# Side chain by side chain: a nanobody against a BrnT family toxin

The target is a BrnT family toxin: MKIDTLSGVVEFDWNEANITHITNHNVTPEEAEEIFSDKNNVLIEDIKHSQLERRLLIIGKTQKGRILYQIFTRRGNKIRVISSRDINRKEIKLYEKKTSRSYI

The starting nanobody, numbered sequentially along its chain, is: QVQLQESGGGLVQPGGSLRLSCAASGRIEGVNVMSWFRQAPGKEREFVATATRTLGLTFYADSVQGRFTVSRDNAKNTVYLQMNSLKPEDTAVYYCAIEIFDGNFEFDEYWGQGTQVTVSS

Here is the predicted structure of the unmutated complex.
Amino acid sequence: MKIDTLSGVVEFDWNEANITHITNHNVTPEEAEEIFSDKNNVLIEDIKHSQLERRLLIIGKTQKGRILYQIFTRRGNKIRVISSRDINRKEIKLYEKKTSRSYI
Amino acid sequence: QVQLQESGGGLVQPGGSLRLSCAASGRIEGVNVMSWFRQAPGKEREFVATATRTLGLTFYADSVQGRFTVSRDNAKNTVYLQMNSLKPEDTAVYYCAIEIFDGNFEFDEYWGQGTQVTVSS
Repeated sequence: MKIDTLSGVVEFDWNEANITHITNHNVTPEEAEEIFSDKNNVLIEDIKHSQLERRLLIIGKTQKGRILYQIFTRRGNKIRVISSRDINRKEIKLYEKKTSRSYI
Repeated sequence: QVQLQESGGGLVQPGGSLRLSCAASGRIEGVNVMSWFRQAPGKEREFVATATRTLGLTFYADSVQGRFTVSRDNAKNTVYLQMNSLKPEDTAVYYCAIEIFDGNFEFDEYWGQGTQVTVSS
């Protein structure tokens, strides 16, 4: 999938390693890509977890309504998904806060 | 702490264009997301567009897709909304908002005071 950004078009960087990793949580590459199109996603671009590679957090809903908690990074013109799993009860409050904001 | 200054609103004819600006100042380290919302008289505030800082992702409400373009000048911490092909239903007060993540599954929101856009013959 291609995503239009202010600095150009970016694509996803999938290989055996990250596909296998998210598959352990029953997440497909397609689902991981879909949440970037969720207008209510929670996107946190300034996670201070890595000195060598900036990691970002996205919480979003797939087309079928599954809500994912996903860590990714940008490598040049590509997005690399590092991990993806179902959201838990503690995390869903952040997504709900974003959804409530959209109604105000 | 954080101040948002909106500008660029006004009266325009249907089919016309306007460009809104929102400059952020103060304690703005960690600003990830800058967004536009709008509120028409008698209606709830609704999302219009957003732009992220690092990745530059953009999102648009369905009602404005293809007509509005969001952009950012990161050096000035300013977000813009280019509004083309304006319609009477775009008449609203337009608000700028920013999100700063606090690291504890919360984010702080800051809002501007709004700028009026009126689309009328």

All structures and binding effects described here come from a structure prediction model, not from measurements at the bench.

## CDR3 and the target surface facing it

What happens when the binder's CDR3 takes the mutation Glu99Thr? Predicted affinity is far lower than for the starting design. Glu99 lies against the target's Lys98 and Arg101 and forms salt bridges with both. Threonine is shorter and uncharged, so the loss of that charge pairing is the likely cause, although the variant cannot be placed reliably on the target.

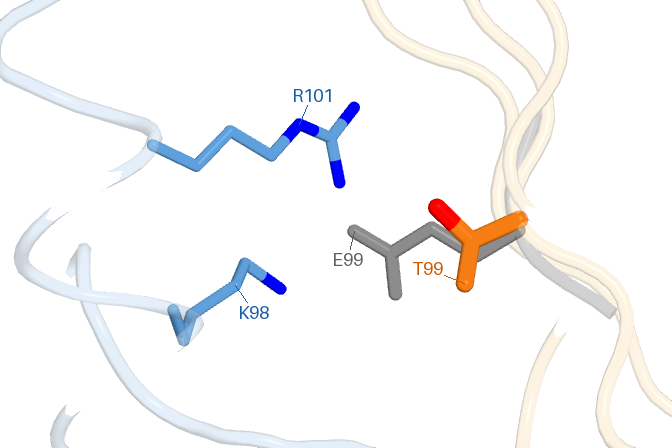
Glu99Thr laid onto the earlier design's pose, with the old side chain in gray, the new one in orange and target Lys98 and Arg101 in blue. The close-ups each come from a single predicted structure, whose polar contacts are dashed; the text follows the consensus of the predictions, so the two can differ.

How does Phe101Leu, in the same loop, compare? It leaves predicted affinity about the same. The phenylalanine rests against the target's Ile44, and leucine keeps that contact while also reaching target Leu94. The aromatic ring appears dispensable, but the added contact brings no clear benefit, and the starting design remains the running best.

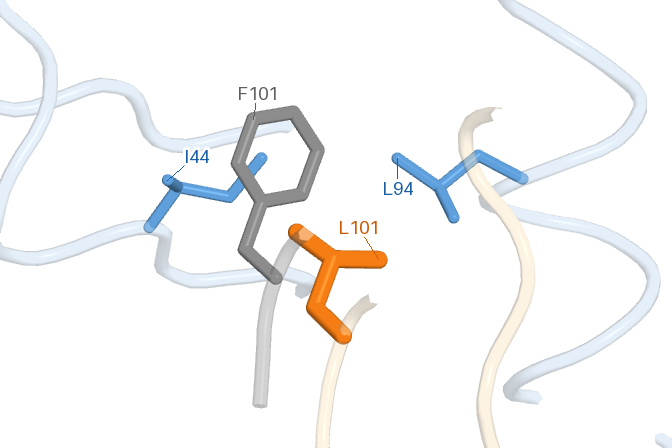
Phe101Leu beside the target's Ile44 and Leu94.

## CDR1 and CDR2 along the target's strands

What does Asn32Tyr do in the binder's CDR1? The variant has much lower predicted affinity. Asn32 only grazes the target strand made of Leu43, Ile44 and Glu45, and with tyrosine no dependable binding arrangement emerges. A light contact need not mean spare room, and the large ring may simply not fit.

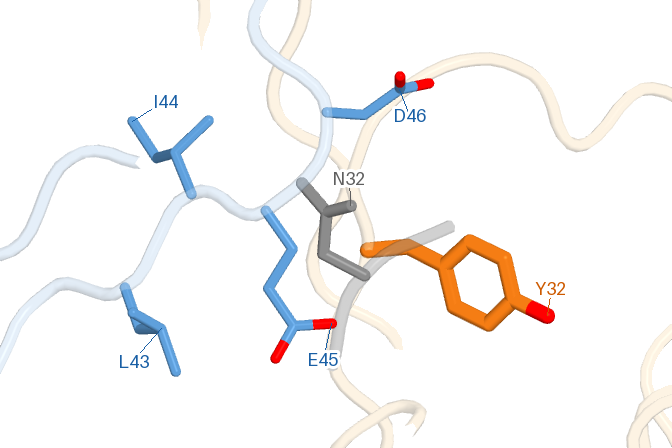
Asn32Tyr superimposed on the earlier pose, next to target Leu43, Ile44, Glu45 and Asp46.

Can one ring stand in for another in CDR2, with Phe59His? Predicted affinity is lower. The binder's Phe59 sits against Phe36 and Ser37 in a target helix, whereas the histidine variant's position is uncertain. Histidine is smaller and more polar, which probably makes it a poorer cover for this patch.

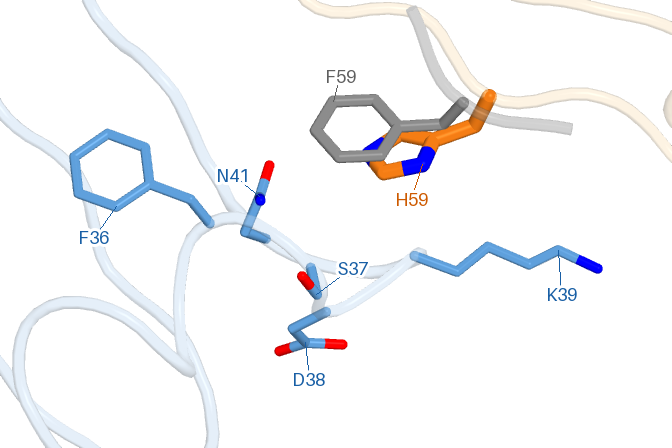
Phe59His with target Phe36, Ser37, Asp38, Lys39 and Asn41.

And what of Leu55Arg, also in CDR2? This mutation lowers predicted affinity sharply. Leu55 nestles among the target's Phe72, Arg74 and Ile79, and its backbone hydrogen bonds to that arginine. The variant gives no trustworthy complex to inspect, but a long, positive side chain would be expected to suit neither the hydrophobic neighbors nor the positive charge already there.

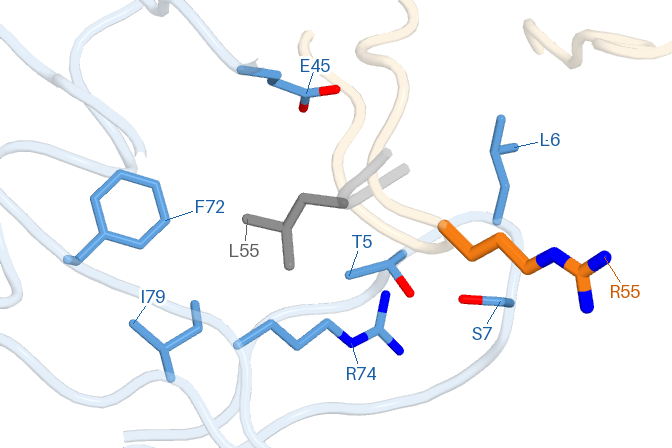
Leu55Arg placed on the earlier pose, among target residues including Phe72, Arg74 and Ile79.

Back in CDR1, what follows from Val31Glu? Predicted affinity is higher, and this variant becomes the running best. Val31 has no consistent contact with the target, while the longer glutamate reaches the target's Leu43. Meanwhile, the backbones of binder Arg53 and Thr54 give up their hydrogen bonds to target Glu45. The added reach may outweigh those losses, though the contacts alone do not settle why the trade pays.

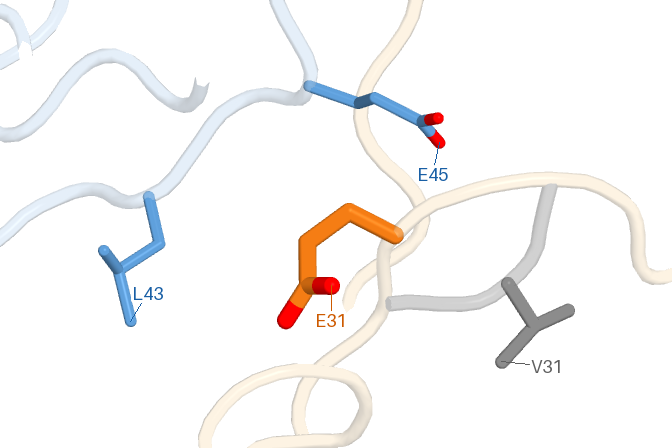
Val31Glu alongside the target's Leu43 and Glu45.

With Glu31 carried forward, how does Ala51Gln fare in CDR2? It comes out far lower in predicted affinity than the running best. The binder's Ala51 makes only glancing contact with target Leu6, and the glutamine variant has no well-defined position on the target. One plausible reading is that a larger side chain crowds the base of the loop.

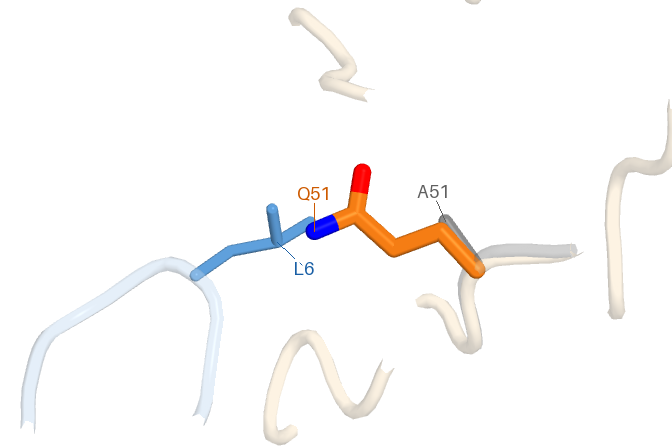
Ala51Gln overlaid on the earlier pose, near target Leu6.

## CDR3 and the target's C-terminal end

What does reversing a charge in CDR3, with Glu109Arg, bring? The result is higher predicted affinity, so Arg109 joins Glu31 in the running best. Before the change, Glu109 leans on the target's Arg101 and forms a salt bridge with it. Arginine instead lies against target Tyr103 and hydrogen bonds to its backbone, a role that suits a long side chain tipped with hydrogen bond donors.

Elsewhere, binder Leu55 gains contact with target Arg74, and binder Phe105 with target Tyr69. Together, the new interactions seem to outweigh both the lost salt bridge and a new close approach of like charges, between binder Arg53 and target Arg54.

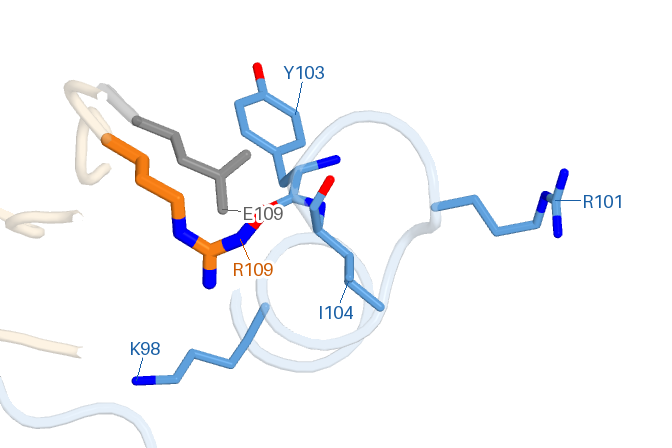
Glu109Arg with the target's Lys98, Arg101, Tyr103 and Ile104.

## CDR2 and the target's N-terminal loop

Does removing a methyl group matter, as in Thr58Ser? Predicted affinity ends up much lower. The binder's Thr58 presses against target Leu6, while serine instead makes a backbone-to-backbone hydrogen bond with target Ser7, and the nanobody shifts on the target. Some contacts are gained, including a hydrogen bond from binder Thr54 to target Glu45. However, binder Glu31 parts from target Leu43 and Leu56, and binder Thr52 also leaves Leu43. The methyl group may help hold the loop in register.

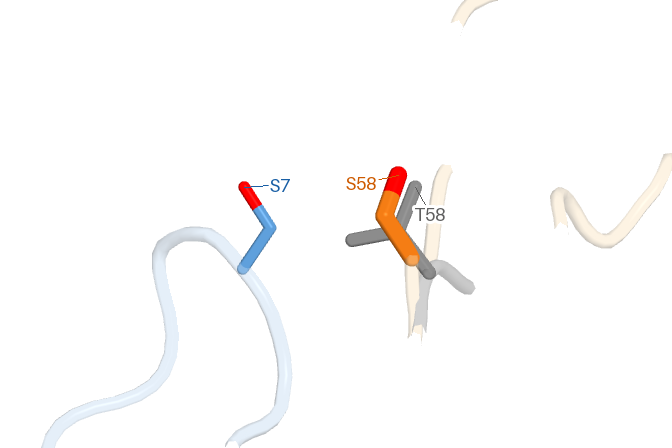
Thr58Ser near target Ser7, with the old binder laid onto the new pose.

What about exchanging isomers next door, with Leu57Ile? Here predicted affinity is far lower. The binder's Leu57 lightly brushes the target's Ile3, Thr5, Phe36, Asn41 and Leu43. Isoleucine settles against Ile3, and binder Thr58 gains a backbone hydrogen bond with target Asp4, but binder Leu55 loses touch with target Ile79. Branching closer to the backbone may tug the loop enough to loosen Leu55 in its hydrophobic site.

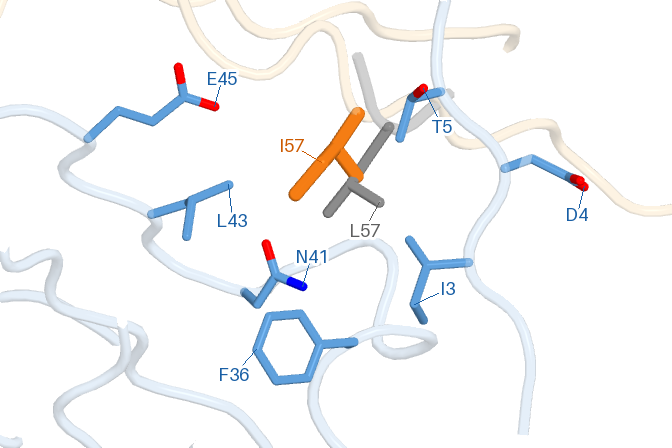
Leu57Ile amid target residues including Ile3, Asp4, Thr5 and Phe36.

## CDR3 near the target's Ile44 and Leu94

How does the binder respond to Phe101Val? Its predicted affinity is higher, and the running best now carries Glu31, Val101 and Arg109. Valine touches both Ile44 and Leu94 of the target, where phenylalanine meets only Ile44. Yet leucine reaches the same pair in the starting design without benefit, so the extra contact is not a sufficient explanation.

Nor do the other changes look helpful. Binder Phe105 leaves target Tyr69, binder Phe107 loses its backbone hydrogen bond to target Lys97, and binder Glu31 comes close to the like-charged target Glu45. Valine's compact shape may suit the loop, or the mutations already in place may alter what fits here.

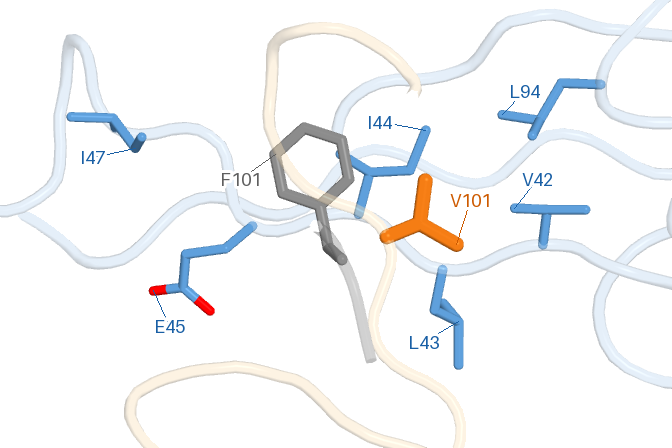
Phe101Val with target Val42, Leu43, Ile44, Glu45, Ile47 and Leu94.

## Across the CDR2 and CDR1 face

What happens if CDR2 gains a small polar side chain through Gly56Ser? Predicted affinity is much lower than for the running best. The binder's Gly56 pairs with target Leu6 through a hydrogen bond between their backbones, and the serine variant cannot be positioned with any certainty. Glycine allows close approaches and backbone angles that other residues resist, and this pairing may depend on them.

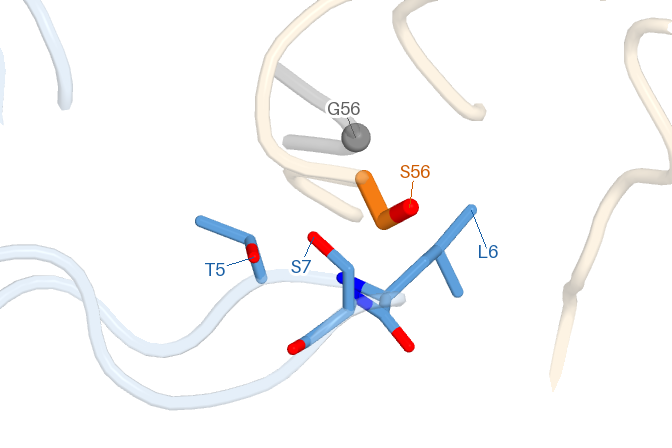
Gly56Ser set onto the earlier pose, beside target Thr5, Leu6 and Ser7.

Does a charged residue at that position, Gly56Glu, behave differently? It too gives far lower predicted affinity. The backbone bond to target Leu6 is replaced by one to target Arg74, and the binder's framework residue Arg72 also loses contact with Leu6. Binder Phe107 picks up target Val42, but that apparently does little to offset the disruption around Leu6.

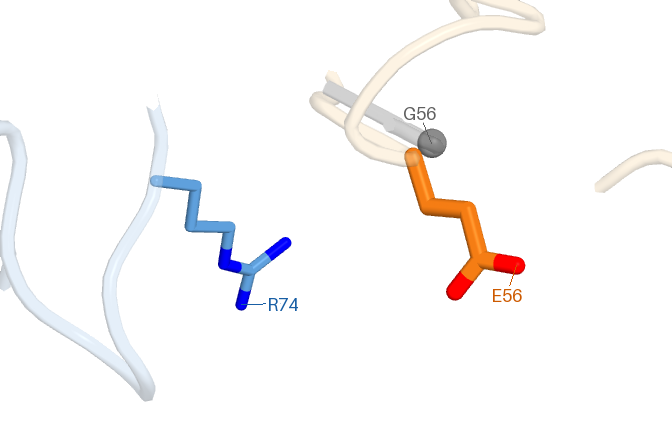
Gly56Glu and target Arg74, with the old binder superimposed on the new pose.

What is the effect of Phe59Glu, further along CDR2? Predicted affinity drops a long way. In the running best, Phe59 spreads over the target's Ser37, Asp38 and Lys39, while the variant has no reliable docked structure. Glutamate could in principle pair with the lysine, but it would also sit near the aspartate. Taken with the histidine result, this suggests a need for a broad, nonpolar face.

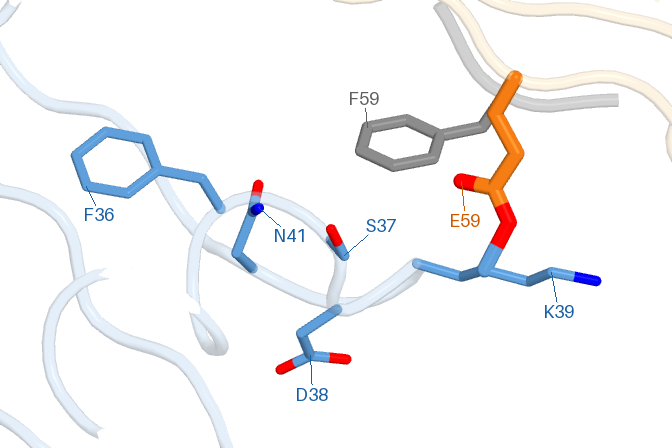
Phe59Glu next to the target's Phe36, Ser37, Asp38, Lys39 and Asn41.

How does Glu31Ser play out in CDR1? The variant is much lower in predicted affinity. By now, the binder's Glu31 lies along target Leu43, Glu45 and Leu56. It forms a salt bridge with target Arg54 and, despite the like charges, a backbone hydrogen bond to Glu45.

Serine contacts target Ile44 and Glu45 and bonds to the latter's backbone, but the nanobody moves. Binder Thr52 leaves target Leu43, and binder Thr54 loses its hydrogen bond to target Arg54, even as other CDR2 residues find new partners. Since glutamate outperforms both valine and serine, its length and charge probably help seat the binder.

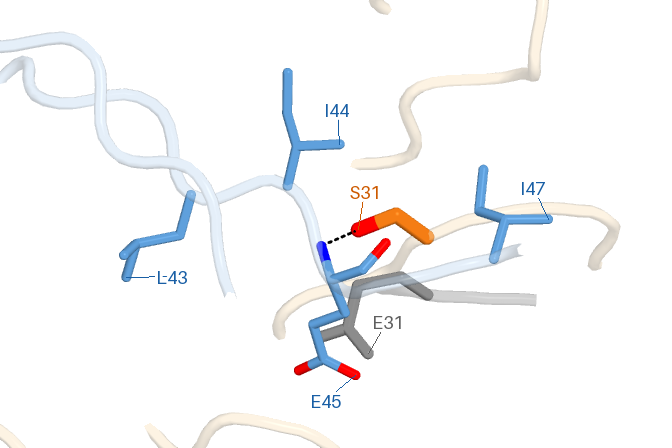
Glu31Ser by target Leu43, Ile44, Glu45 and Ile47, with the old binder overlaid on the new pose.

What comes of a hydrophobic substitution at the base of CDR2, Ala51Leu? Far lower predicted affinity follows. The binder's alanine just skims target Leu6, and with leucine the complex is too uncertain to interpret. Polar glutamine and nonpolar leucine both fare badly here, which points to size more than polarity.

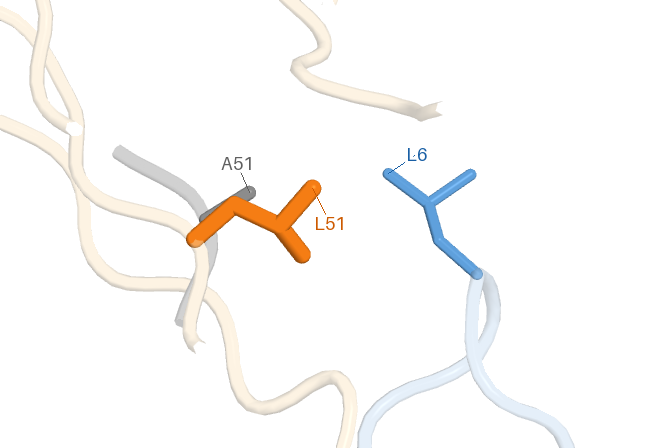
Ala51Leu beside the target's Leu6.

Where does Thr54Asp leave the binder? Its predicted affinity is much lower. Binder Thr54 hydrogen bonds to target Arg54, rests against that residue and target Leu56, and bonds through its backbone to target Arg74. Aspartate might seem a natural partner for the arginines, yet no convincing arrangement appears. It lacks threonine's hydroxyl and methyl groups, and it may be repelled by target Glu45.

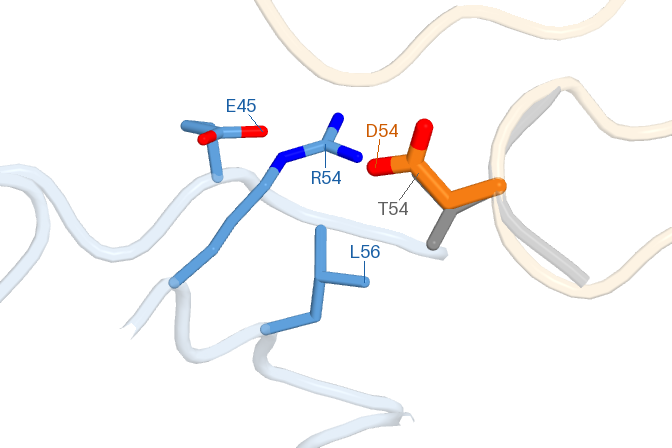
Thr54Asp laid onto the earlier pose, with target Glu45, Arg54 and Leu56.

What does adding just a methyl group to CDR2 do, in Gly56Ala? Predicted affinity is far lower, and the running best stays unchanged. Where glycine makes its backbone bond with target Leu6, the alanine variant yields no dependable fit. Alanine, serine and glutamate all carry a large penalty, suggesting that the loop needs glycine's flexibility or its lack of bulk.

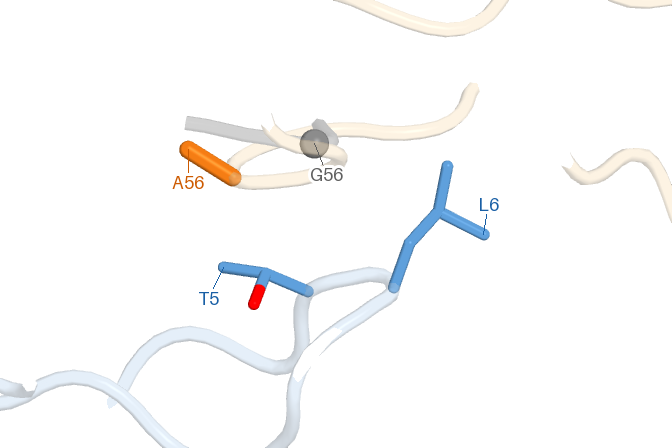
Gly56Ala placed on the earlier pose, near target Thr5 and Leu6.

## The interface as a whole

The best design overall combines Val31Glu, Phe101Val and Glu109Arg. Its predicted affinity is far higher than that of the starting design, and its interface is modelled with moderate confidence.

Its sequence is: QVQLQESGGGLVQPGGSLRLSCAASGRIEGENVMSWFRQAPGKEREFVATATRTLGLTFYADSVQGRFTVSRDNAKNTVYLQMNSLKPEDTAVYYCAIEIVDGNFEFDRYWGQGTQVTVSS

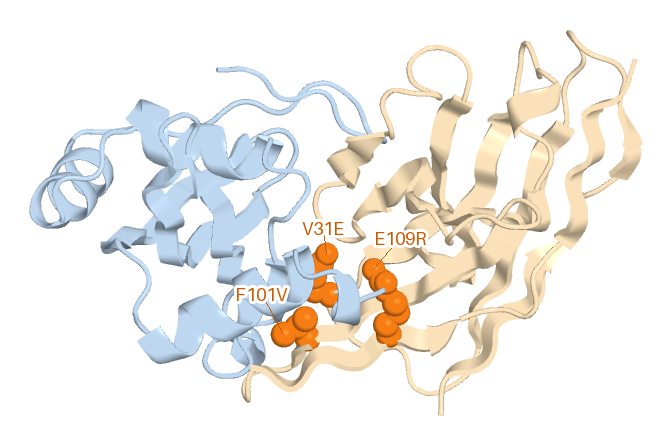
The whole final complex, with the target in pale blue, the binder in pale orange and the side chains that differ from the start as orange spheres.

Against this target, the predictions favor a closely fitted CDR2. That means a small Ala51, a hydrogen-bonding Thr54, and a hydrophobic Leu55 for the site around target Phe72 and Ile79. Binder Gly56 and Thr58 hold target Leu6, leucine is preferred to isoleucine at binder position 57, and binder Phe59 supplies a nonpolar ring. In CDR1, glutamate is favored at position 31, within reach of target Leu43 and Arg54.

In CDR3, the predictions favor an acidic Glu99 facing target Lys98, a compact hydrophobic Val101 against target Ile44 and Leu94, and Arg109, which engages target Tyr103 when first introduced but is not a clear contact in the final model. The binder's Asp62, Phe105 and Phe107 also contact the target, though no variant tests them.

The changes to avoid, by these predictions, are bulk at binder positions 32 and 51, a side chain at 56, positive charge at 55, aspartate at 54, serine at 31 or 58, polar replacements at 59, and loss of the acid at 99. In CDR2 especially, even a methyl group added, moved or removed can lower predicted affinity a great deal.